# Mutational analysis of a minibinder against a Nudix hydrolase domain-containing protein

The target was a Nudix hydrolase domain-containing protein from Actinomycetes.

Target sequence: MARDDFCSNCGTAYADTSTYPRECSNCGHMVWANPVPVVVLLVPVKDGARTGLLTVRRAIPPVGQLAFVSGFMERGESWQQGAARELEEEAGVSVNPDDLRPLHFVSTPDGATVLLFATAPAINAEDMPPFVPNEEASERRVIFECEPLAFPLHNEIASKYFSTEQ

Starting binder sequence: SYLDYLYAKAQRASLEDFAEVIDEFLRYVPPESPYREIFKRALAKFKASSGGAKRFMARRIIKLIKRMLYGI

In silico complex, binder last:
């Protein structure tokens, strides 16, 4: 999807959309676009002798596919606070932000987002509260081996996890 | 796309004007997109909410728009 083709202040189309920043010819408003930071959180879940990874079934496109909990970092919070907030909002699971560890850092191919993959300490499956479906997630699911995930980068990280962890 | 402009407009809208801006936004969402019904349901929840719940739903709708625009 083409981004920032129209001035965010007045709605006038930009004449040149090849670069940033862009100056509106009508009102002079400047668009300064930076890649947005996104956290993707791996939460190991112990269920008896097995350890899996927490996923959610997407209620948004691609609808019905599994993915790790993820979301945008917001102004005024650390990336750890943002990850914990997204985990609570999407999956109903609480974590202490200070216990999160960075795992992998990568740009999306289009350069629109920067993904910070992070891990939480393992939790026990029996300690998770009942899941309540929401606008973003229809199901909470623990996977114990690689299963198709909605995004190539999520699949890559899961593959590394299951090949080196258990 | 024009959706970026409407996204910015929605972020600036008062709670009083928010629903009208989202209705305008919806006119540009492709008819076959799953997001069309997702936004309609979320907007209905917003309209039915009051006080802090209304602000919460507005923030949820803005987040859903951002997920659509960034593909995450």
């Amino acid at each position: 999807m083409a981004r920032d083709d129209f001035c965010s202040n007045c709605g006038t189309a930009y004449a040149d959309t090849s670069t940033y920043p862009r100056e509106c010819s009508n009102c002079g408003h400047m668009v300064w676009a930076n890649p947005v930071p996104v956290v993707v959180l791996l939460v190991p879940v112990k269920d008896g002798a097995r350890t899996g990874l927490l996923t959610v079934r997407r209620a948004i496109p691609p609808v019905g596919q599994l993915a790790f909990v993820s979301g945008f970092m917001e102004r005024g919070e650390s990336w750890q606070q943002g990850a914990a907030r997204e985990l609570e909002e999407e999956a109903g699971v609480s974590v202490n932000p200070d216990d999160l560890r960075p795992l992998h850092f990568v740009s999306t191919p289009d350069g629109a987002t920067v993904l910070l993959f992070a891990t939480a300490p393992a939790i026990n499956a029996e300690d998770m509260p009942p899941f309540v479906p929401n606008e973003e997630a229809s199901e909470r699911r623990v996977i114990f081996e690689c299963e198709p995930l909605a995004f190539p980068l999520h699949n890559e990280i899961a593959s590394k996890y299951f090949s080196t962890e258990q | 796309s024009y959706l970026d402009y409407l996204y910015a407009k929605a972020q600036r809208a008062s709670l009083e004007d928010f629903a009208e801006v989202i209705d305008e936004f919806l006119r540009y969402v492709p008819p076959e997109s799953p997001y069309r019904e997702i936004f309609k349901r979320a907007l209905a929840k917003f309209k039915a909410s009051s006080g802090g719940a209304k602000r919460f739903m507005a923030r949820r709708i803005i987040k859903l728009i951002k997920r659509m625009l960034y593909g995450i």

All structures and binding changes were predicted computationally, and none was measured in the laboratory.

## 1. Ile72Val

The Ile72Val mutant was predicted to bind about as well as the starting design, which remained the current lead. At the binder's C-terminus, valine preserved the packing against target Val38 and Phe72 and the backbone hydrogen bond to target Arg58. Isoleucine's extra carbon therefore appeared dispensable.

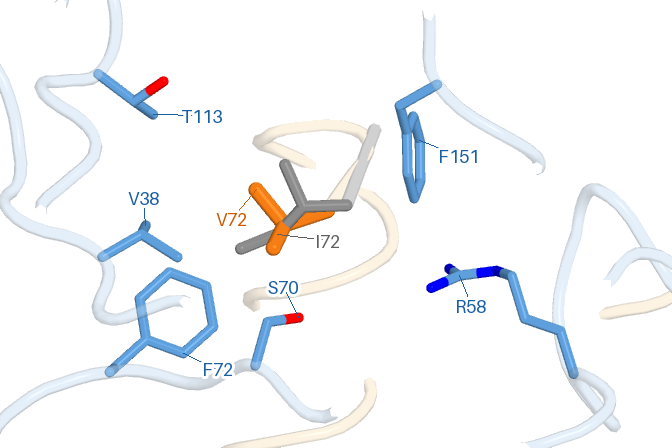
Ile72Val, with the old side chain in gray, the new one in orange and target residues, including Val38, Arg58 and Phe72, in blue. Dashes in these pictures mark polar contacts in a single prediction; the description keeps to bonds found in a majority of the models.

## 2. Leu3Ser

Leu3Ser gave a binder computed to bind about as strongly as the current lead and was not retained. Leu3, in helix 1, had rested against target Met1, whereas the small, polar serine found no lasting partner. This contact probably contributed little.

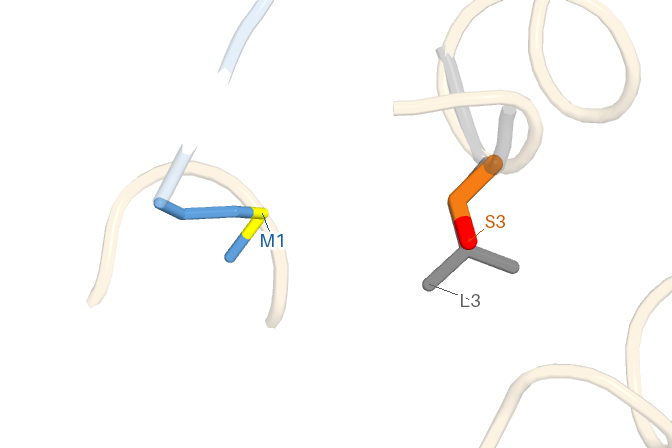
Leu3Ser beside target Met1.

## 3. Arg67Lys + Ile72Asp

With Arg67Lys + Ile72Asp, the binder was predicted to hold the target about as firmly, and the current lead stood. In helix 4, Lys67 kept the salt bridges to target Glu90 and Glu136 and lost that to Glu86, but avoided the like charge of target Arg58. Asp72 exchanged hydrophobic packing for a salt bridge to the same arginine. Gains and losses may have cancelled.

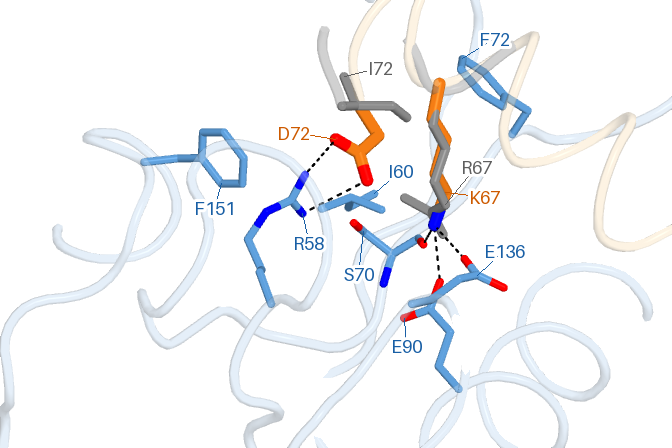
Arg67Lys + Ile72Asp with target Arg58, Phe72, Glu90 and Glu136.

## 4. Tyr35Asn + Arg67Phe

Tyr35Asn + Arg67Phe made the modelled hold far looser and was discarded. The mutant could not be placed reliably on the target, so its contacts were unknown. Phenylalanine cannot reproduce the salt bridges from Arg67 to target Glu86, Glu90 and Glu136, and asparagine offers less surface than Tyr35 had laid against target Ile60 and Pro61. Either loss could have been responsible.

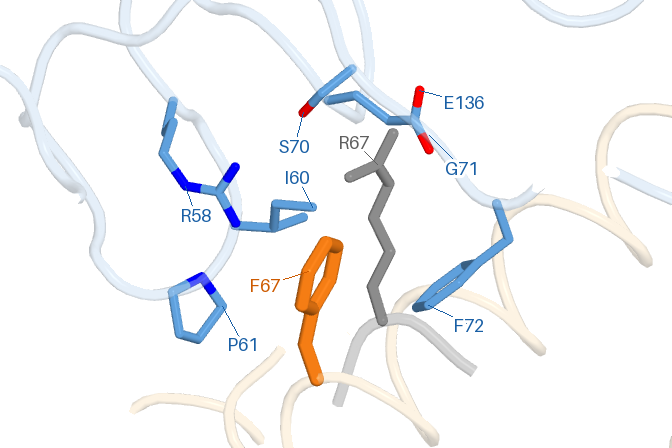
Arg67Phe with target Arg58, Ile60, Ser70 and Glu136.

## 5. Arg12Val + Lys66Asp

Arg12Val + Lys66Asp was predicted to be a setback and was not kept. Val12 lost arginine's hydrogen bond to the backbone of target Ser8, while Asp66 still lay against target Phe72. Removing positive charge and adding a carboxylate plausibly suited this glutamate-rich site poorly, although the mutations were not separated.

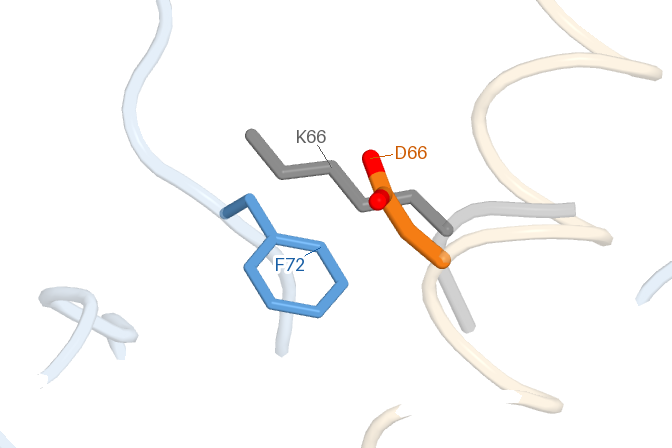
Lys66Asp beside target Phe72.

## 6. Tyr35Lys

The Tyr35Lys mutant was a worse predicted binder than the current lead and was dropped. In helix 3, lysine still reached target Pro61 but no longer Ile60, and the neighbouring binder Pro34 lost its contact with Pro61. A broad aromatic ring probably covers this nonpolar loop better than a flexible, charged chain.

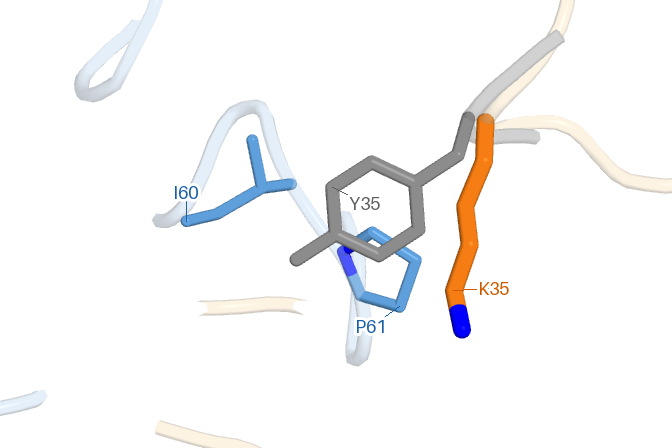
Tyr35Lys with target Ile60 and Pro61.

## 7. Ile72Phe

On evaluation, Ile72Phe was expected to bind about as strongly as the current lead, which was unchanged. The ring kept isoleucine's contacts and also reached target Ser70 and Gly71, but the wider packing brought no evident benefit.

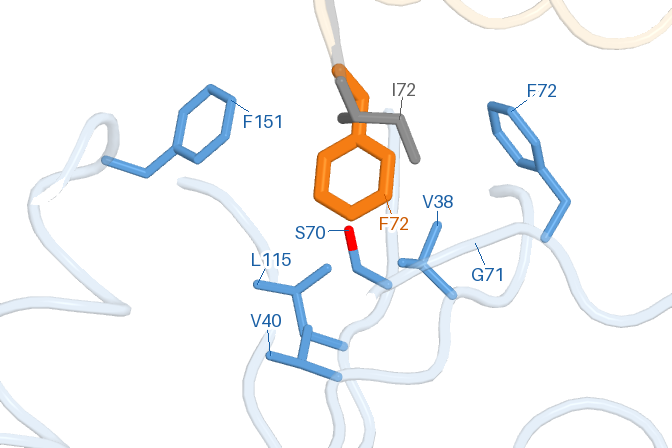
Ile72Phe with target Val38, Ser70, Gly71 and Phe72.

## 8. Leu69Phe + Ile72Val

With Leu69Phe + Ile72Val, the binder held the target more firmly in the prediction and became the current lead. Leu69, in helix 4, had only grazed target Met1 and Arg3, whereas the larger phenylalanine packed against both. Val72 lost contact with target Val38, and binder Phe56 gained one with target Glu89. Because Ile72Val alone had been neutral, the gain probably came from Phe69, whose flat ring suits methionine and arginine neighbours.

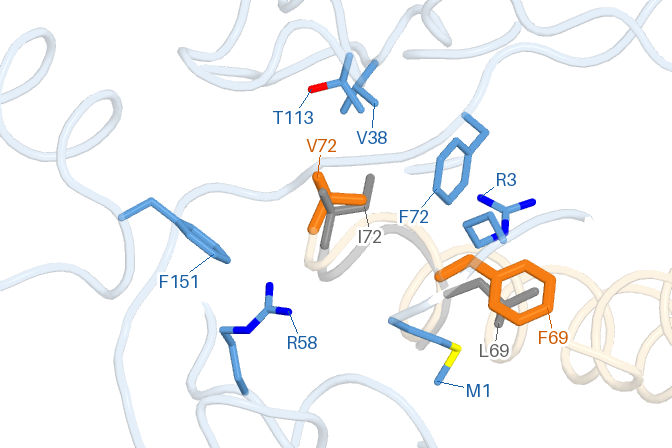
Leu69Phe + Ile72Val with target Met1, Arg3, Val38 and Phe72.

## 9. Lys63Glu + Met68Leu

The computed effect of Lys63Glu + Met68Leu was a far looser hold, and the pair was rejected. No dependable binding arrangement emerged. Lys63 had formed salt bridges with target Glu86, Glu90 and Glu136, so a glutamate there would probably be repelled. A contribution from replacing Met68, which had touched target Met1, could not be excluded.

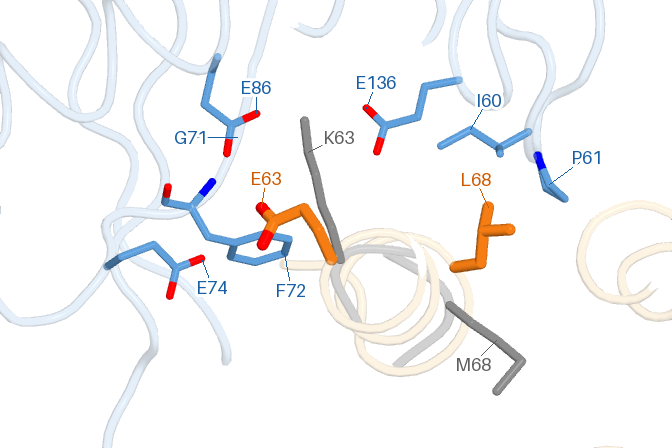
Lys63Glu + Met68Leu superimposed on the earlier design's pose, with target Phe72, Glu74, Glu86 and Glu136.

## 10. Ala8Leu + Arg60Phe

Ala8Leu + Arg60Phe was a predicted step backward and was set aside. Leu8 made fuller contact with target Ser8, and Phe60 lay against target Ile60, Glu135 and Glu136. However, arginine's salt bridges to those glutamates and its hydrogen bond to the target Glu89 backbone disappeared. The added packing may not have repaid these polar losses.

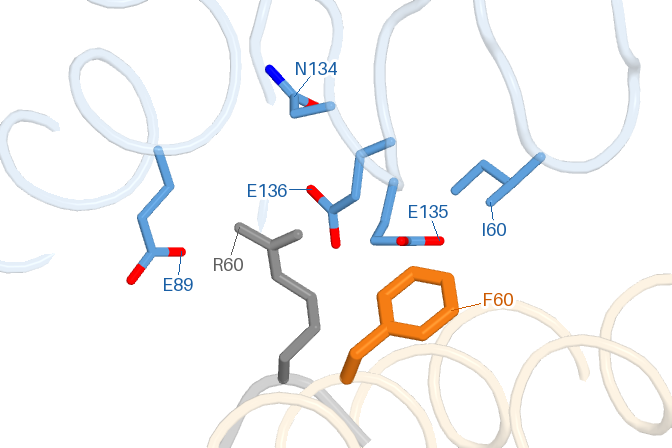
Arg60Phe with target Ile60, Glu89, Glu135 and Glu136.

## 11. Lys63Arg + Phe69Tyr

The Lys63Arg + Phe69Tyr mutant was modelled as roughly as good a binder as the current lead and was not adopted. Arg63 paired with target Glu74 and Glu89 instead of lysine's partners, and came near the like charge of target Arg85. Tyr69 kept target Met1 but lost Arg3. Conserving positive charge and an aromatic ring may have been sufficient.

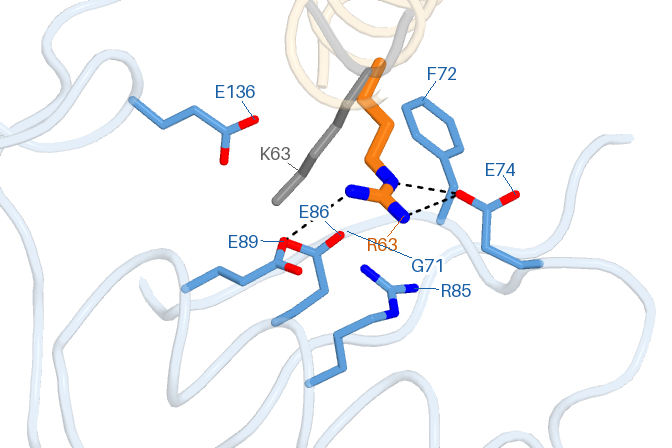
Lys63Arg with target Glu74, Arg85, Glu86 and Glu89.

## 12. Ser1Ala + Tyr5Val

Ser1Ala + Tyr5Val yielded a binder of about the same predicted strength, leaving the current lead in place. Binder residue 1 only brushed the target in either form. Val5 touched target Phe6, whereas tyrosine had covered Cys7, Ser8, Cys10 and Gly11, suggesting that coverage of this loop was not essential.

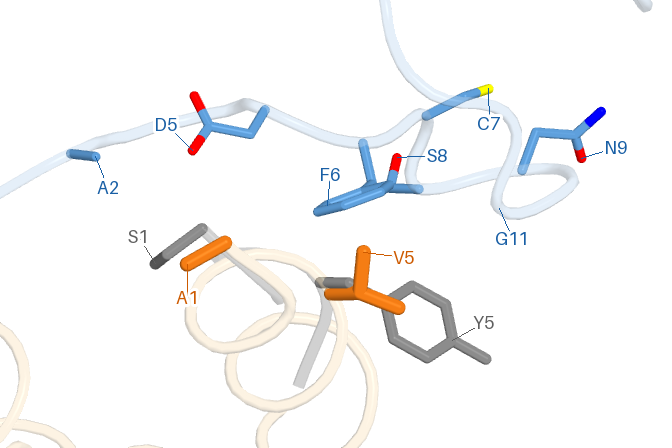
Ser1Ala + Tyr5Val with target Asp5, Phe6, Cys7 and Ser8.

## 13. Arg67Lys

With Arg67Lys, the binder was predicted to grip the target more firmly and became the current lead. Lysine kept the salt bridges to target Glu90 and Glu136, the packing against Ile60 and Phe72, and the hydrogen bond to the Ser70 backbone. It lost the bond to that serine's side chain but no longer sat close to target Arg58, so reduced repulsion was a plausible explanation. In mutant 3, Ile72Asp or the different background may have masked this benefit.

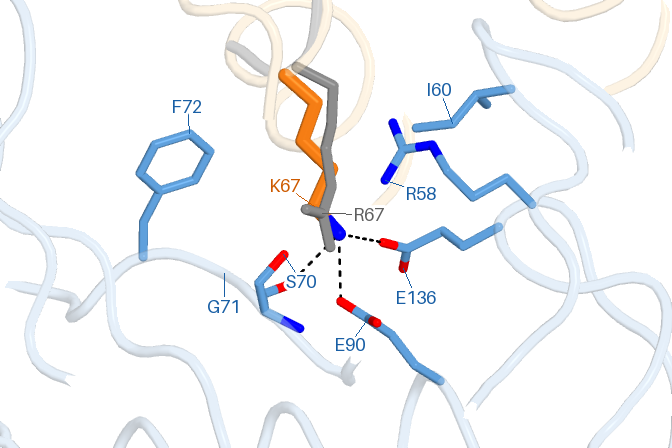
Arg67Lys with target Arg58, Ser70, Glu90 and Glu136.

## 14. Asp4Tyr + Lys66Met

Asp4Tyr + Lys66Met greatly loosened the computed hold and was discarded. Tyr4 still touched target Arg3 and Asp4, but lost the salt bridge to the former and the hydrogen bond to the latter's backbone. Met66 stayed against target Phe72 without lysine's charge. Since packing persisted at both positions, lost polar interactions at either or both were the likelier cause.

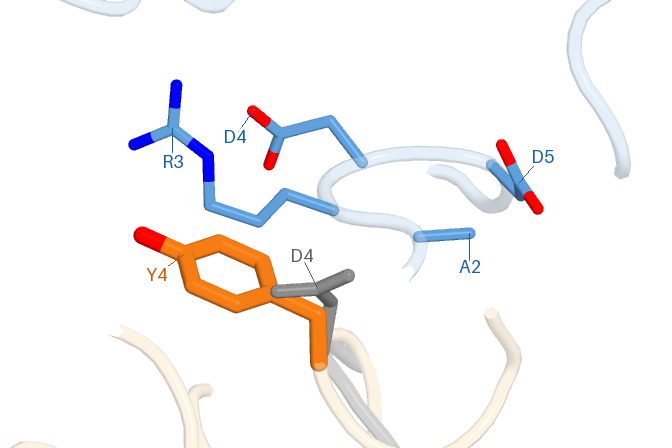
Asp4Tyr with target Ala2, Arg3, Asp4 and Asp5.

## 15. Val72Trp

Val72Trp was computed to be a setback and was not retained. Tryptophan kept the backbone hydrogen bond to target Arg58 but left Val38 and Phe72 for Thr108, Leu115 and Phe151, and hydrogen-bonded to target Thr113. The indole may have been too bulky for the spot that had accommodated valine, isoleucine and phenylalanine.

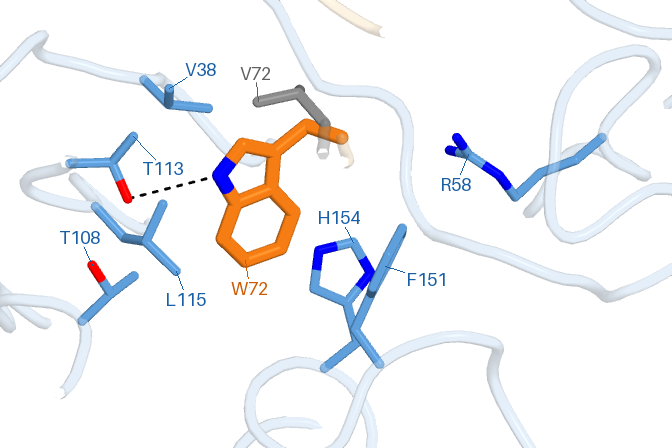
Val72Trp with target Val38, Thr108, Thr113, Leu115 and Phe151.

## 16. Leu26Ile + Ala58Arg

The Leu26Ile + Ala58Arg mutant was a better predicted binder than the current lead and replaced it. Neither position, in helices 2 and 4 respectively, touched the target consistently before or after, so the contacts did not explain the gain. Altered internal packing or added positive charge remained untested possibilities.

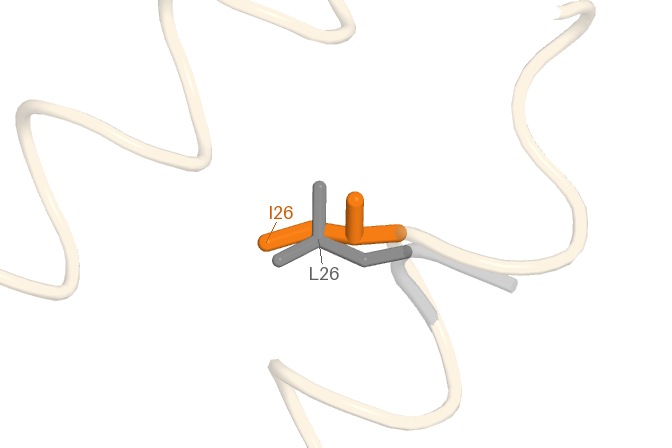
Leu26Ile, with no target residue near enough to be shown.

## 17. Leu64Phe + Phe69Met

Leu64Phe + Phe69Met produced a binder expected to bind far more weakly than the current lead and was rejected. Phe64 kept leucine's contacts with target Ile60 and Glu136 and added Glu135, while Met69 still met target Arg3. These modest changes did not account for so large a drop. Crowding at binder position 64 or loss of the ring at 69 may have contributed.

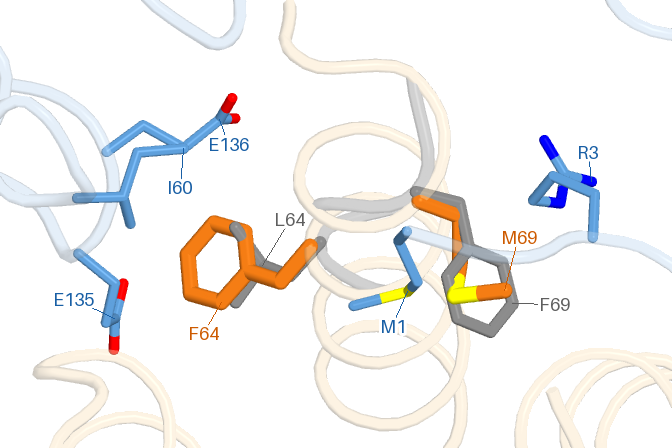
Leu64Phe + Phe69Met with target Arg3, Ile60, Glu135 and Glu136.

## 18. Ala42Gly + Lys45Asn

With Ala42Gly + Lys45Asn, the binder was predicted to hold the target less firmly, and the current lead stood. Lys45 had formed a salt bridge with target Glu135, which Ala42 had lightly touched, and neither replacement maintained a contact. The lost charge pair, destabilization of helix 3 by glycine, or both could explain the result.

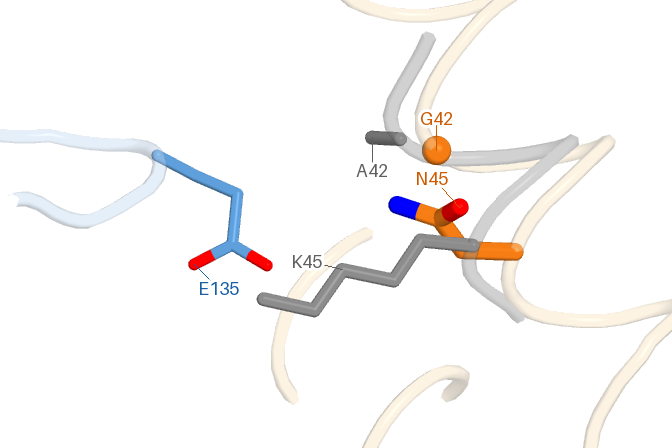
Ala42Gly + Lys45Asn beside target Glu135.

## Final design and target preferences

The best design was mutant 16, which carried Leu26Ile + Ala58Arg + Arg67Lys + Leu69Phe + Ile72Val and was predicted to bind far better than the starting design.

Final binder sequence: SYLDYLYAKAQRASLEDFAEVIDEFIRYVPPESPYREIFKRALAKFKASSGGAKRFMRRRIIKLIKKMFYGV

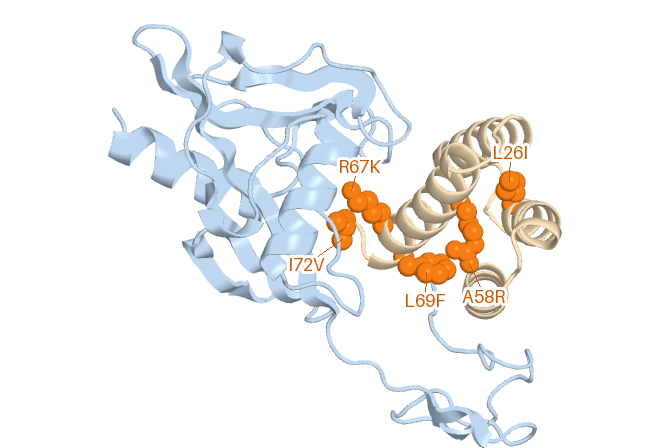
The final complex, with the target in pale blue, the binder in pale orange and side chains that differ from the start as orange spheres.

The predictions favored a positively charged helix 4 facing target Glu86, Glu89, Glu90, Glu135 and Glu136. On the binder, this meant arginine at 60, lysine or arginine at 63, and lysine at 67, where arginine approached target Arg58. Binder Lys45 and Asp4 supplied salt bridges to target Glu135 and Arg3, respectively, and Lys66 lay against target Phe72.

Around these charges, the predictions favored binder Tyr35 against target Ile60 and Pro61, leucine at 64, and an aromatic ring at 69 against the target's N-terminus. Valine sufficed at 72, positions 1, 3 and 5 tolerated smaller residues, and Ile26 with Arg58 helped as a pair without steady target contact.

Lysine at binder position 35 and tryptophan at 72 were individually disfavored. The predictions also argued against removing or reversing charge at 4, 45, 60, 63, 66 or 67, and against combining Phe64 with Met69, although this evidence came from double mutants and could not be assigned to single residues.